# Side-chain chemistry at a nanobody interface with a DUF1653 domain-containing protein

A surface made largely of β-strands asks a binder to do two things at once: cover exposed nonpolar side chains, and satisfy the backbone groups and charges that lie among them. Here a nanobody (VHH) faces that problem on a DUF1653 domain-containing protein. Every structure described, and every gain, loss or neutral effect, is computed rather than measured.

Target sequence: MSLEIGRYRHYKGNEYEVIGVAKHSEDETELVVYRPLYGERALWVRPLSMFIETVKVNGETIPRFMYIG

Starting nanobody: QLQLVESGGGLVQAGGSMRLSCAASGTISYYLMGWHRQAPGKQRELVAKIFSDWTDYDDSVKGRFTISRDNTKNTVYLQMNSLKVEDTAVYYCAAQSAVRPNFAYWGQGTQVTVSS

Predicted complex (target, then binder):
């Protein structure tokens, strides 16, 4: 599964930059490498499946992250 | 498969206002929704997009156009004020999924004609 590199909006409102998708060396699961576009801009990782999943907010199903550019 | 149908286009004098509507066949909260336009002889261009409470606009329409959505009616709107002849185009509603950069679902378009 490919994930577009670029800016994403988290459903809570903050924006992040996706750097790429890496493989975990021990189990080959895919990890999204990303950083906030605010504050210290430290790199974070999150399992790809969790990055692309939906969440339920006020009875509506929305993406956890939305590609915005 | 999400289906989109635009309405509200027509003829309007320069300086006037018009509101476009885009009815979706399903829940739109999952998508980034956008309005694009294509003038004769021009490439199709993104005009405005919305996801949740986040919006973004092309510079040529900032301050004049407002995109909004009503998730309970599965409808997206484009309020166009202070219309100019150069806004004349076919306007398309489109939807982008969360993780793909391109708009995958498109309406058939509605003509907006601005006369001087």
């Amino acid at each position: 599964m490919s994930l577009e590199i670029g800016r994403y909006r988290h459903y809570k409102g903050n924006e992040y930059e996706v750097i790429g998708v890496a493989k975990h060396s021990e189990d080959e699961t895919e990890l999204v490498v990303y950083r906030p576009l605010y504050g210290e801009r430290a790199l974070w990782v999150r399992p790809l499946s969790m990055f692309i999943e939906t969440v339920k907010v006020n009875g509506e199903t929305i993406p956890r992250f939305m590609y915005i550019g | 498969q999400l289906q989109l149908v635009e309405s509200g286009g027509g003829l309007v004098q320069a300086g006037g206002s018009m509101r476009l509507s885009c009815a979706a066949s399903g829940t739109i909260s999952y998508y980034l929704m956008g309005w694009h336009r294509q003038a004769p002889g021009k490439q199709r261009e993104l005009v405005a997009k919305i996801f949740s409470d986040w919006t973004d606009y092309d510079d040529s329409v900032k301050g004049r156009f407002t995109i909004s959505r009503d998730n309970t009616k599965n409808t997206v709107y484009l309020q166009m004020n202070s219309l100019k002849v150069e806004d004349t185009a076919v306007y398309y509603c489109a939807a982008q999924s969360a993780v793909r950069p391109n708009f995958a679902y498109w309406g058939q378009g509605t003509q907006v004609t601005v006369s001087s």

Residues are numbered sequentially along each chain, not by an antibody scheme. All mutations are in the nanobody, and each design is made from and compared with the working design, the best so far.

## L32->Y + D53->F

L32 in CDR1 rests on target M66, and D53 in CDR2 forms a salt bridge with target R9. The predicted effect on binding is a large impairment, and the starting design stays. The variant has no reliable placement on the target. Two added rings may crowd the interface, but their effects cannot be separated.

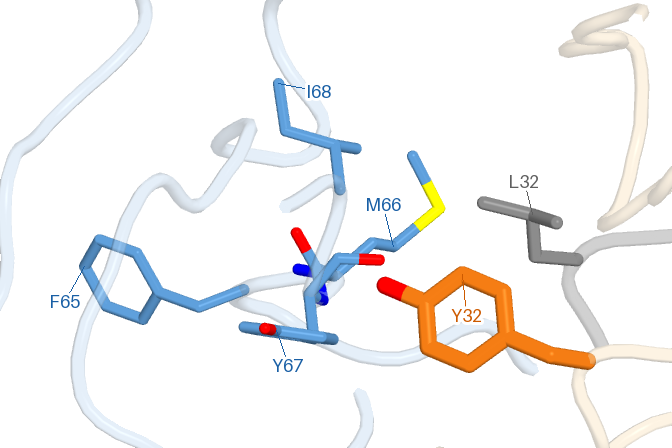
L32->Y is shown near target M66 and Y67, with the old side chain gray, the new one orange and target residues blue. Dashes in these pictures mark polar contacts in a single prediction; a bond that most other predictions lack is treated as absent in the text.

## Y30->H + A98->W + P101->N

Y30 in CDR1 lies against target T54 and P63. In CDR3, A98 touches target P63 and M66 and pairs its backbone with that of target Y67, while P101 meets target E4 and Y67. In this variant, the modelled interaction is greatly weakened, and the mutations are dropped. No dependable pose emerges, possibly because tryptophan cannot fit where alanine sits so close to the target strand.

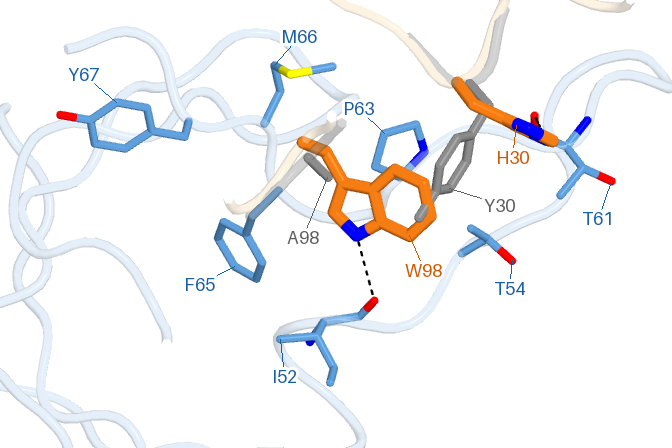
A98->W and Y30->H are shown with target T54, P63, M66 and Y67.

## D53->E

This mutation lengthens the acidic partner of target R9 by one methylene. The predicted interaction is essentially undisturbed, and D53 is retained. Glutamate makes no persistent target contact, which suggests that the salt bridge contributes little.

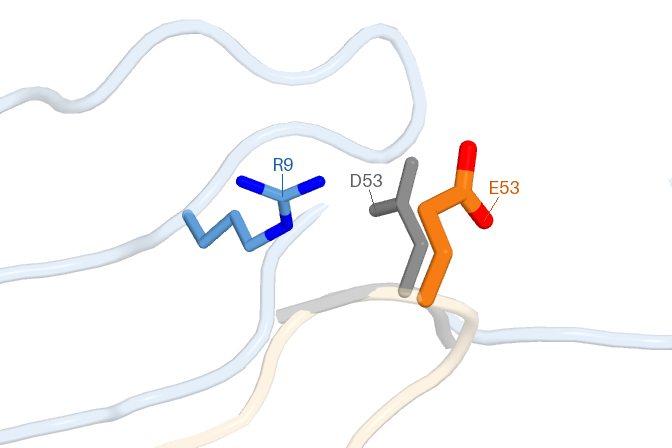
D53->E is shown beside target R9.

## W54->N + P101->K

W54 in CDR2 lies against target R9 and I68 and hydrogen-bonds to target E15, while P101 contacts target E4 and Y67. In simulations of the complex, the variant binds far less favorably than the working design and is set aside. Its position is uncertain. Losing the broad ring at 54 is a plausible cause, though the lysine may contribute.

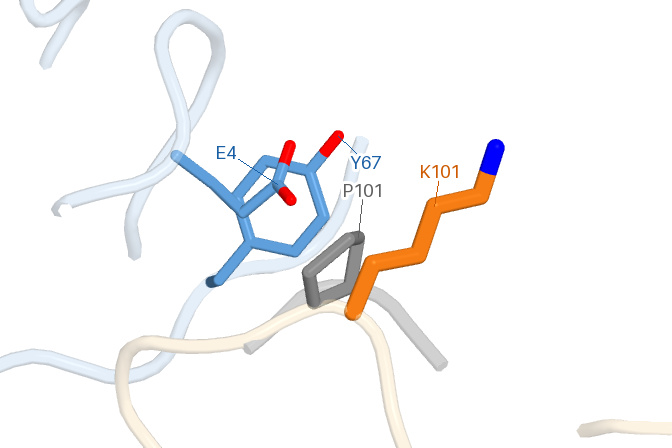
P101->K is shown with target E4 and Y67.

## Y30->E + Q96->R + V99->T

Y30 touches target T54 and P63. In CDR3, Q96 hydrogen-bonds to the backbone of target Y67, and V99 sits against target L3 and I52. When these mutations are introduced, predicted binding improves, and the variant becomes the working design.

E30 contacts target T54 and T61. R96 keeps the hydrogen bond and also lies against target Y67, while T99 preserves valine's contacts and adds a backbone-to-backbone bond with target E4. Elsewhere, nanobody R100 gains a hydrogen bond to target S2, and nanobody K49 loses one to the backbone of target I68. Closer engagement of CDR3 may explain the gain, but no single mutation can be credited.

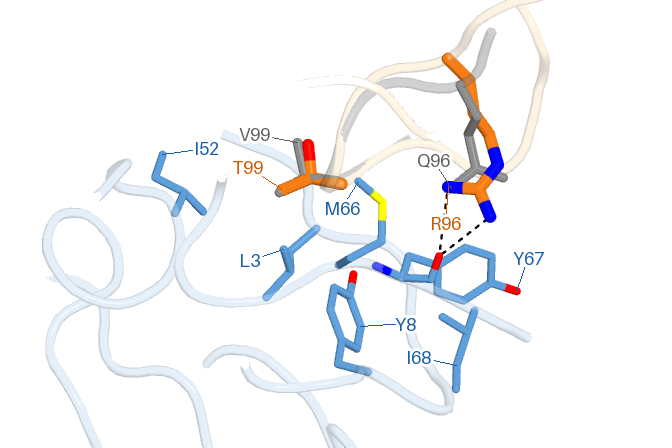
V99->T and Q96->R are shown with target L3, I52 and Y67.

## A98->L

The methyl group of A98 sits against target P63 and M66, beside its backbone bond to target Y67. The computed result is a severe impairment, so alanine stays. No convincing complex forms. Because this mutation stands alone, it suggests that the backbone pairing leaves room for only a small side chain, consistent with the earlier tryptophan variant.

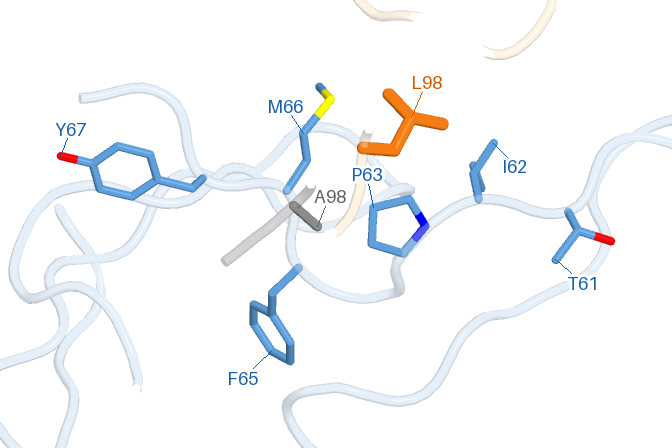
A98->L is shown among target P63, F65, M66 and Y67.

## E30->D + S97->G

E30 contacts target T54 and T61, whereas S97 in CDR3 only grazes target M66. In this variant, the predicted interaction is weakened, and neither mutation is kept. D30 trades both threonines for target P63, and G97 remains marginal. Shorter reach at 30 or a more flexible CDR3 could be responsible.

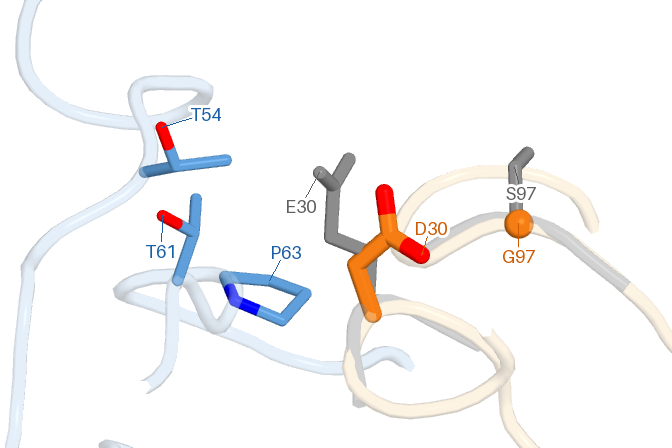
E30->D and S97->G are shown with target T54, T61 and P63.

## S29->N + E30->S

S29 in CDR1 hydrogen-bonds to the backbone of target T61, next to E30 on target T54 and T61. Owing to these mutations, the modelled interaction is undermined, and the working design stands. N29 merely brushes target residues 60 to 63, and S30 moves onto target P63. Nanobody N71 also loses contact with target E60, and T99 loses its backbone bond to target E4, so the cost probably extends beyond CDR1.

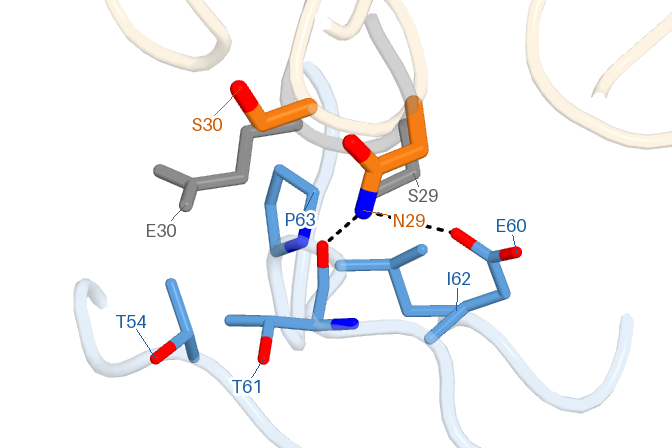
S29->N and E30->S are shown with target T54, E60, T61 and P63.

## L32->I + F51->P

L32 and the CDR2 residue F51 both cover target M66, and F51 also meets target P63. In simulations, the variant binds far less favorably than the working design and is discarded. It finds no well-defined pose. Proline removes both an aromatic ring and a backbone NH, a likely penalty, although isoleucine's branching may also matter.

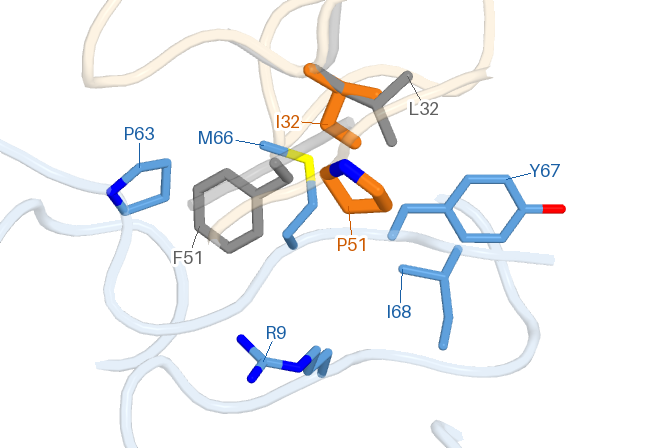
F51->P and L32->I are laid onto the earlier design's pose, near target P63 and M66.

## L32->T + R96->S

L32 touches target M66, and R96 engages target Y67 through both packing and a hydrogen bond. When the pair is introduced, predicted binding declines sharply, and it is not retained. The binding geometry is unresolved, but both replacements are smaller and might leave these adjacent target residues uncovered.

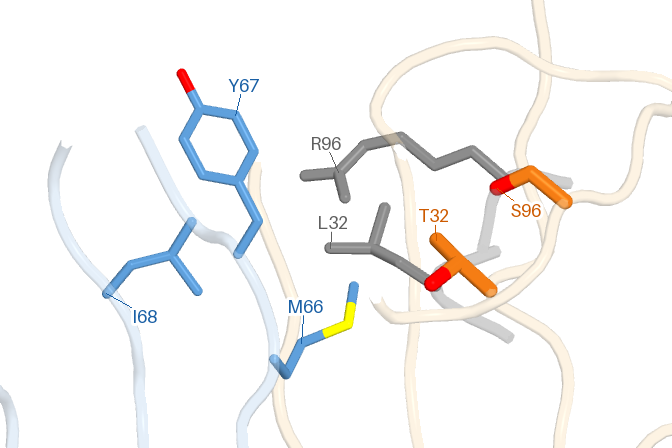
L32->T and R96->S are shown with target M66, Y67 and I68.

## L32->K + W54->Q + R100->H

L32 contacts target M66, W54 covers target R9 and I68, and R100 in CDR3 hydrogen-bonds to target S2. A large impairment is predicted, and all three mutations are dropped. No trustworthy pose remains. A charge beside the methionine and loss of the ring at 54 are both plausible liabilities.

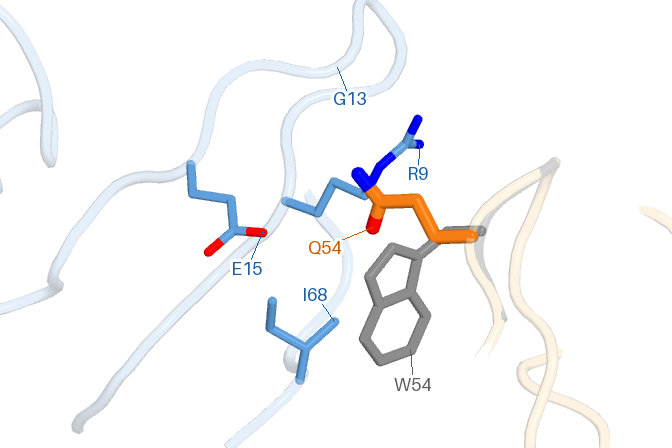
W54->Q is laid onto the earlier design's pose, near target R9, E15 and I68.

## S29->H + Y31->I + R96->W

S29 bonds to the backbone of target T61, Y31 in CDR1 skims target M66, and R96 bonds to and rests on target Y67. In this variant, the computed interaction is much weakened, leaving the working design unchanged. The nanobody cannot be placed with confidence. Bulky rings at 29 and 96 may disrupt the hydrogen bonds to the target backbone.

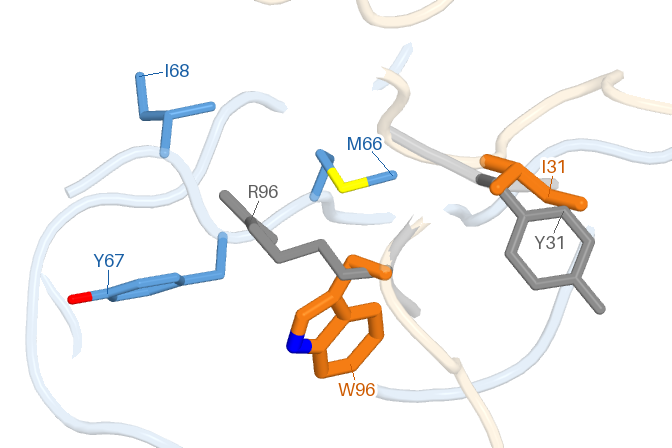
R96->W and Y31->I are laid onto the earlier design's pose, near target M66, Y67 and I68.

## W54->R + R100->Q + P101->H

W54 lies on target R9 and I68, R100 bonds to target S2, and P101 meets target E4 and Y67. With these mutations, the predicted interaction is severely undermined, and none is kept. There is no settled pose to inspect. Arginine at 54 could repel target R9, and histidine may be too large for position 101.

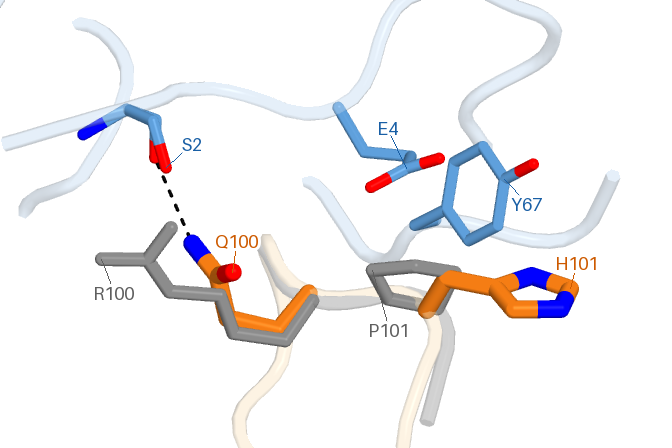
R100->Q and P101->H are shown with target S2, E4 and Y67.

## E30->D + R100->K

Both mutations preserve charge, at E30 against target T54 and T61 and at R100, the partner of target S2. In simulations, the variant binds far less favorably than the working design and is rejected. No reliable arrangement appears, suggesting that side-chain length or shape matters beyond charge at one or both positions.

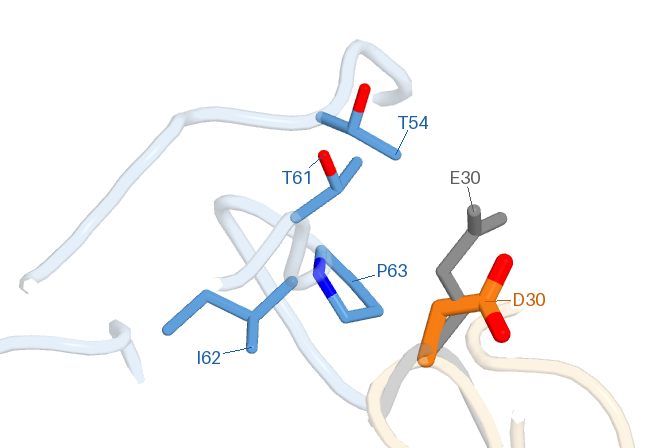
E30->D is shown with target T54, T61, I62 and P63.

## F51->W

F51 covers target P63 and M66. When tryptophan is introduced, predicted binding improves, and the mutation is carried forward. W51 keeps both contacts and extends to target R9, H10 and Y11. The gain belongs to this mutation alone, probably because the larger ring spans two segments of the target chain.

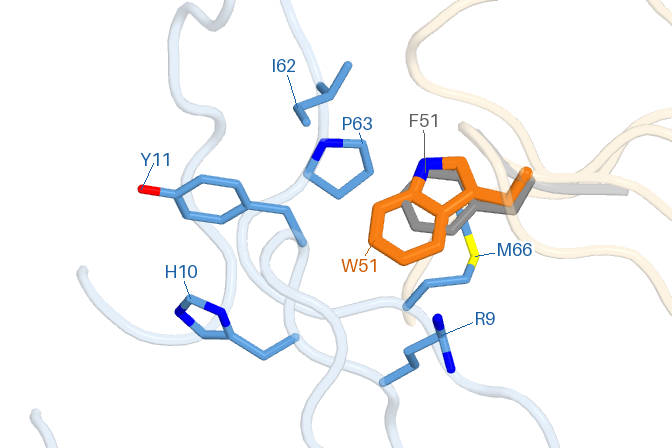
F51->W is shown with target R9, H10, Y11, P63 and M66.

## S29->G + W54->Y

S29 hydrogen-bonds to the backbone of target T61, and W54 rests on target R9 and I68. The prediction is an improvement, and both mutations join the working design. G29 bonds to target E60 through its own backbone, Y54 keeps tryptophan's packing partners, and nanobody K49 regains its bond to the backbone of target I68. A flexible glycine and a smaller ring may let the loops settle better, though their shares are unknown.

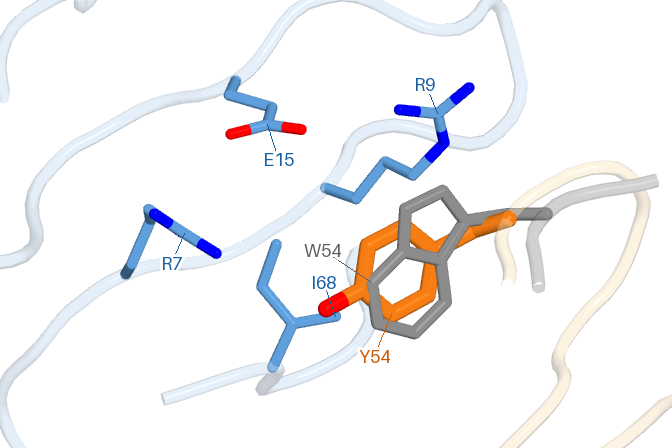
W54->Y is shown with target R7, R9, E15 and I68.

## E30->L + P101->A

E30 now contacts only target T61, while P101 still touches target E4 and Y67. In this variant, the modelled interaction is strengthened, and both mutations are adopted. L30 lies against target T61 and I62, and A101 retains proline's partners. Added nonpolar contact at 30 is a reasonable explanation, but a relaxed CDR3 backbone could also help.

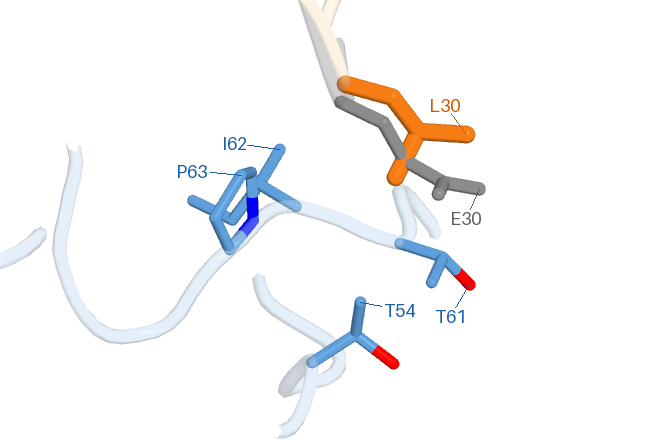
E30->L is shown with target T54, T61, I62 and P63.

## L30->D + W51->F

L30 sits on target T61 and I62, and W51 spans target R9, H10, Y11, P63 and M66. Owing to these mutations, the predicted interaction is strongly undermined, so L30 and W51 stay. D30 makes only glancing contacts, and F51 retreats to target P63 and M66. The penalty probably reflects lost packing at both positions.

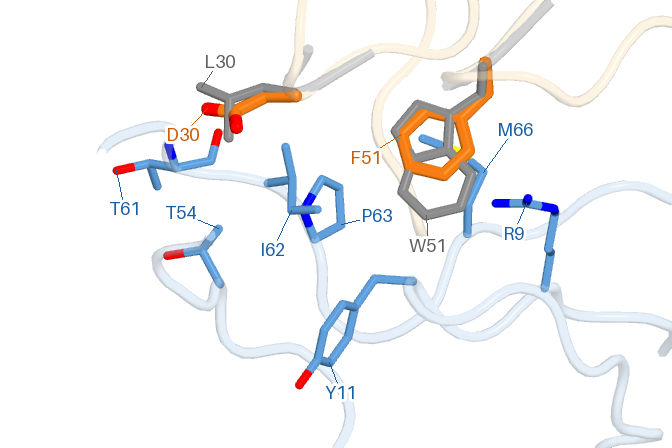
W51->F and L30->D are shown with target R9, Y11, T61, I62, P63 and M66.

## Y54->V + R96->P

Y54 covers target R9 and I68, and R96 lies against target Y67 while bonding to its backbone. In simulations, the variant binds far less favorably than the working design and is not adopted. Its placement is undefined. Valine may be too small to replace the ring, and proline could distort CDR3 while removing its side-chain hydrogen bond at 96.

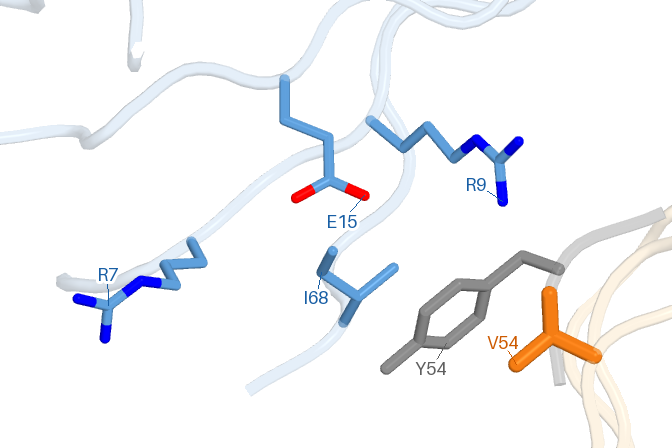
Y54->V is shown with target R7, R9, E15 and I68.

## The resulting design and what the target favors

The best design carries S29->G + Y30->L + F51->W + W54->Y + Q96->R + V99->T + P101->A. It is predicted to bind far more favorably than the starting nanobody, with a confidently modelled interface.

Final sequence: QLQLVESGGGLVQAGGSMRLSCAASGTIGLYLMGWHRQAPGKQRELVAKIWSDYTDYDDSVKGRFTISRDNTKNTVYLQMNSLKVEDTAVYYCAARSATRANFAYWGQGTQVTVSS

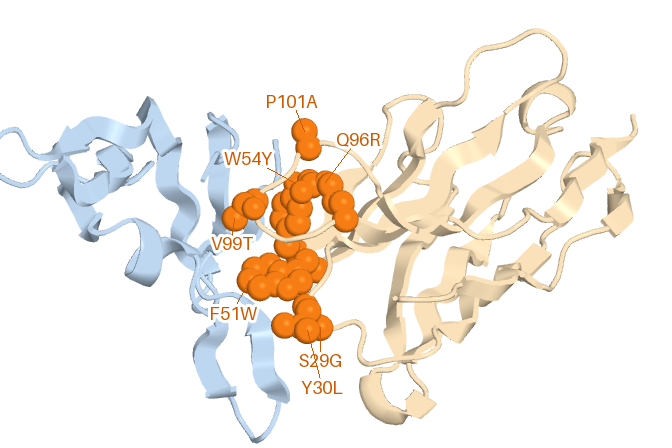
The whole final complex is shown with the target pale blue, the nanobody pale orange and side chains that differ from the start as orange spheres.

The predictions favor a binder that covers target P63 and M66 with closely fitted nonpolar groups, supplied here by L32, W51 and A98. Single mutations give the clearest guidance: tryptophan is preferred to phenylalanine at 51, and alanine strongly to leucine at 98. Around this core, nanobody K49, R96, A98 and T99 hydrogen-bond to the target backbone at I68, Y67 and E4. The salt bridge from nanobody D53 to target R9 appears dispensable.

Evidence from combined mutations is less certain. On the nanobody, it favors an aromatic ring at 54, leucine at 30, a long hydrogen-bond donor at 96, threonine at 99, and compact residues at 29 and 101. It argues against short polar side chains at 30, nonaromatic residues at 54, and proline at 51 or 96. Every design that replaces L32 or R100 also fares much worse, although neither position is tested alone. The most direct predicted warning is against added bulk at 98.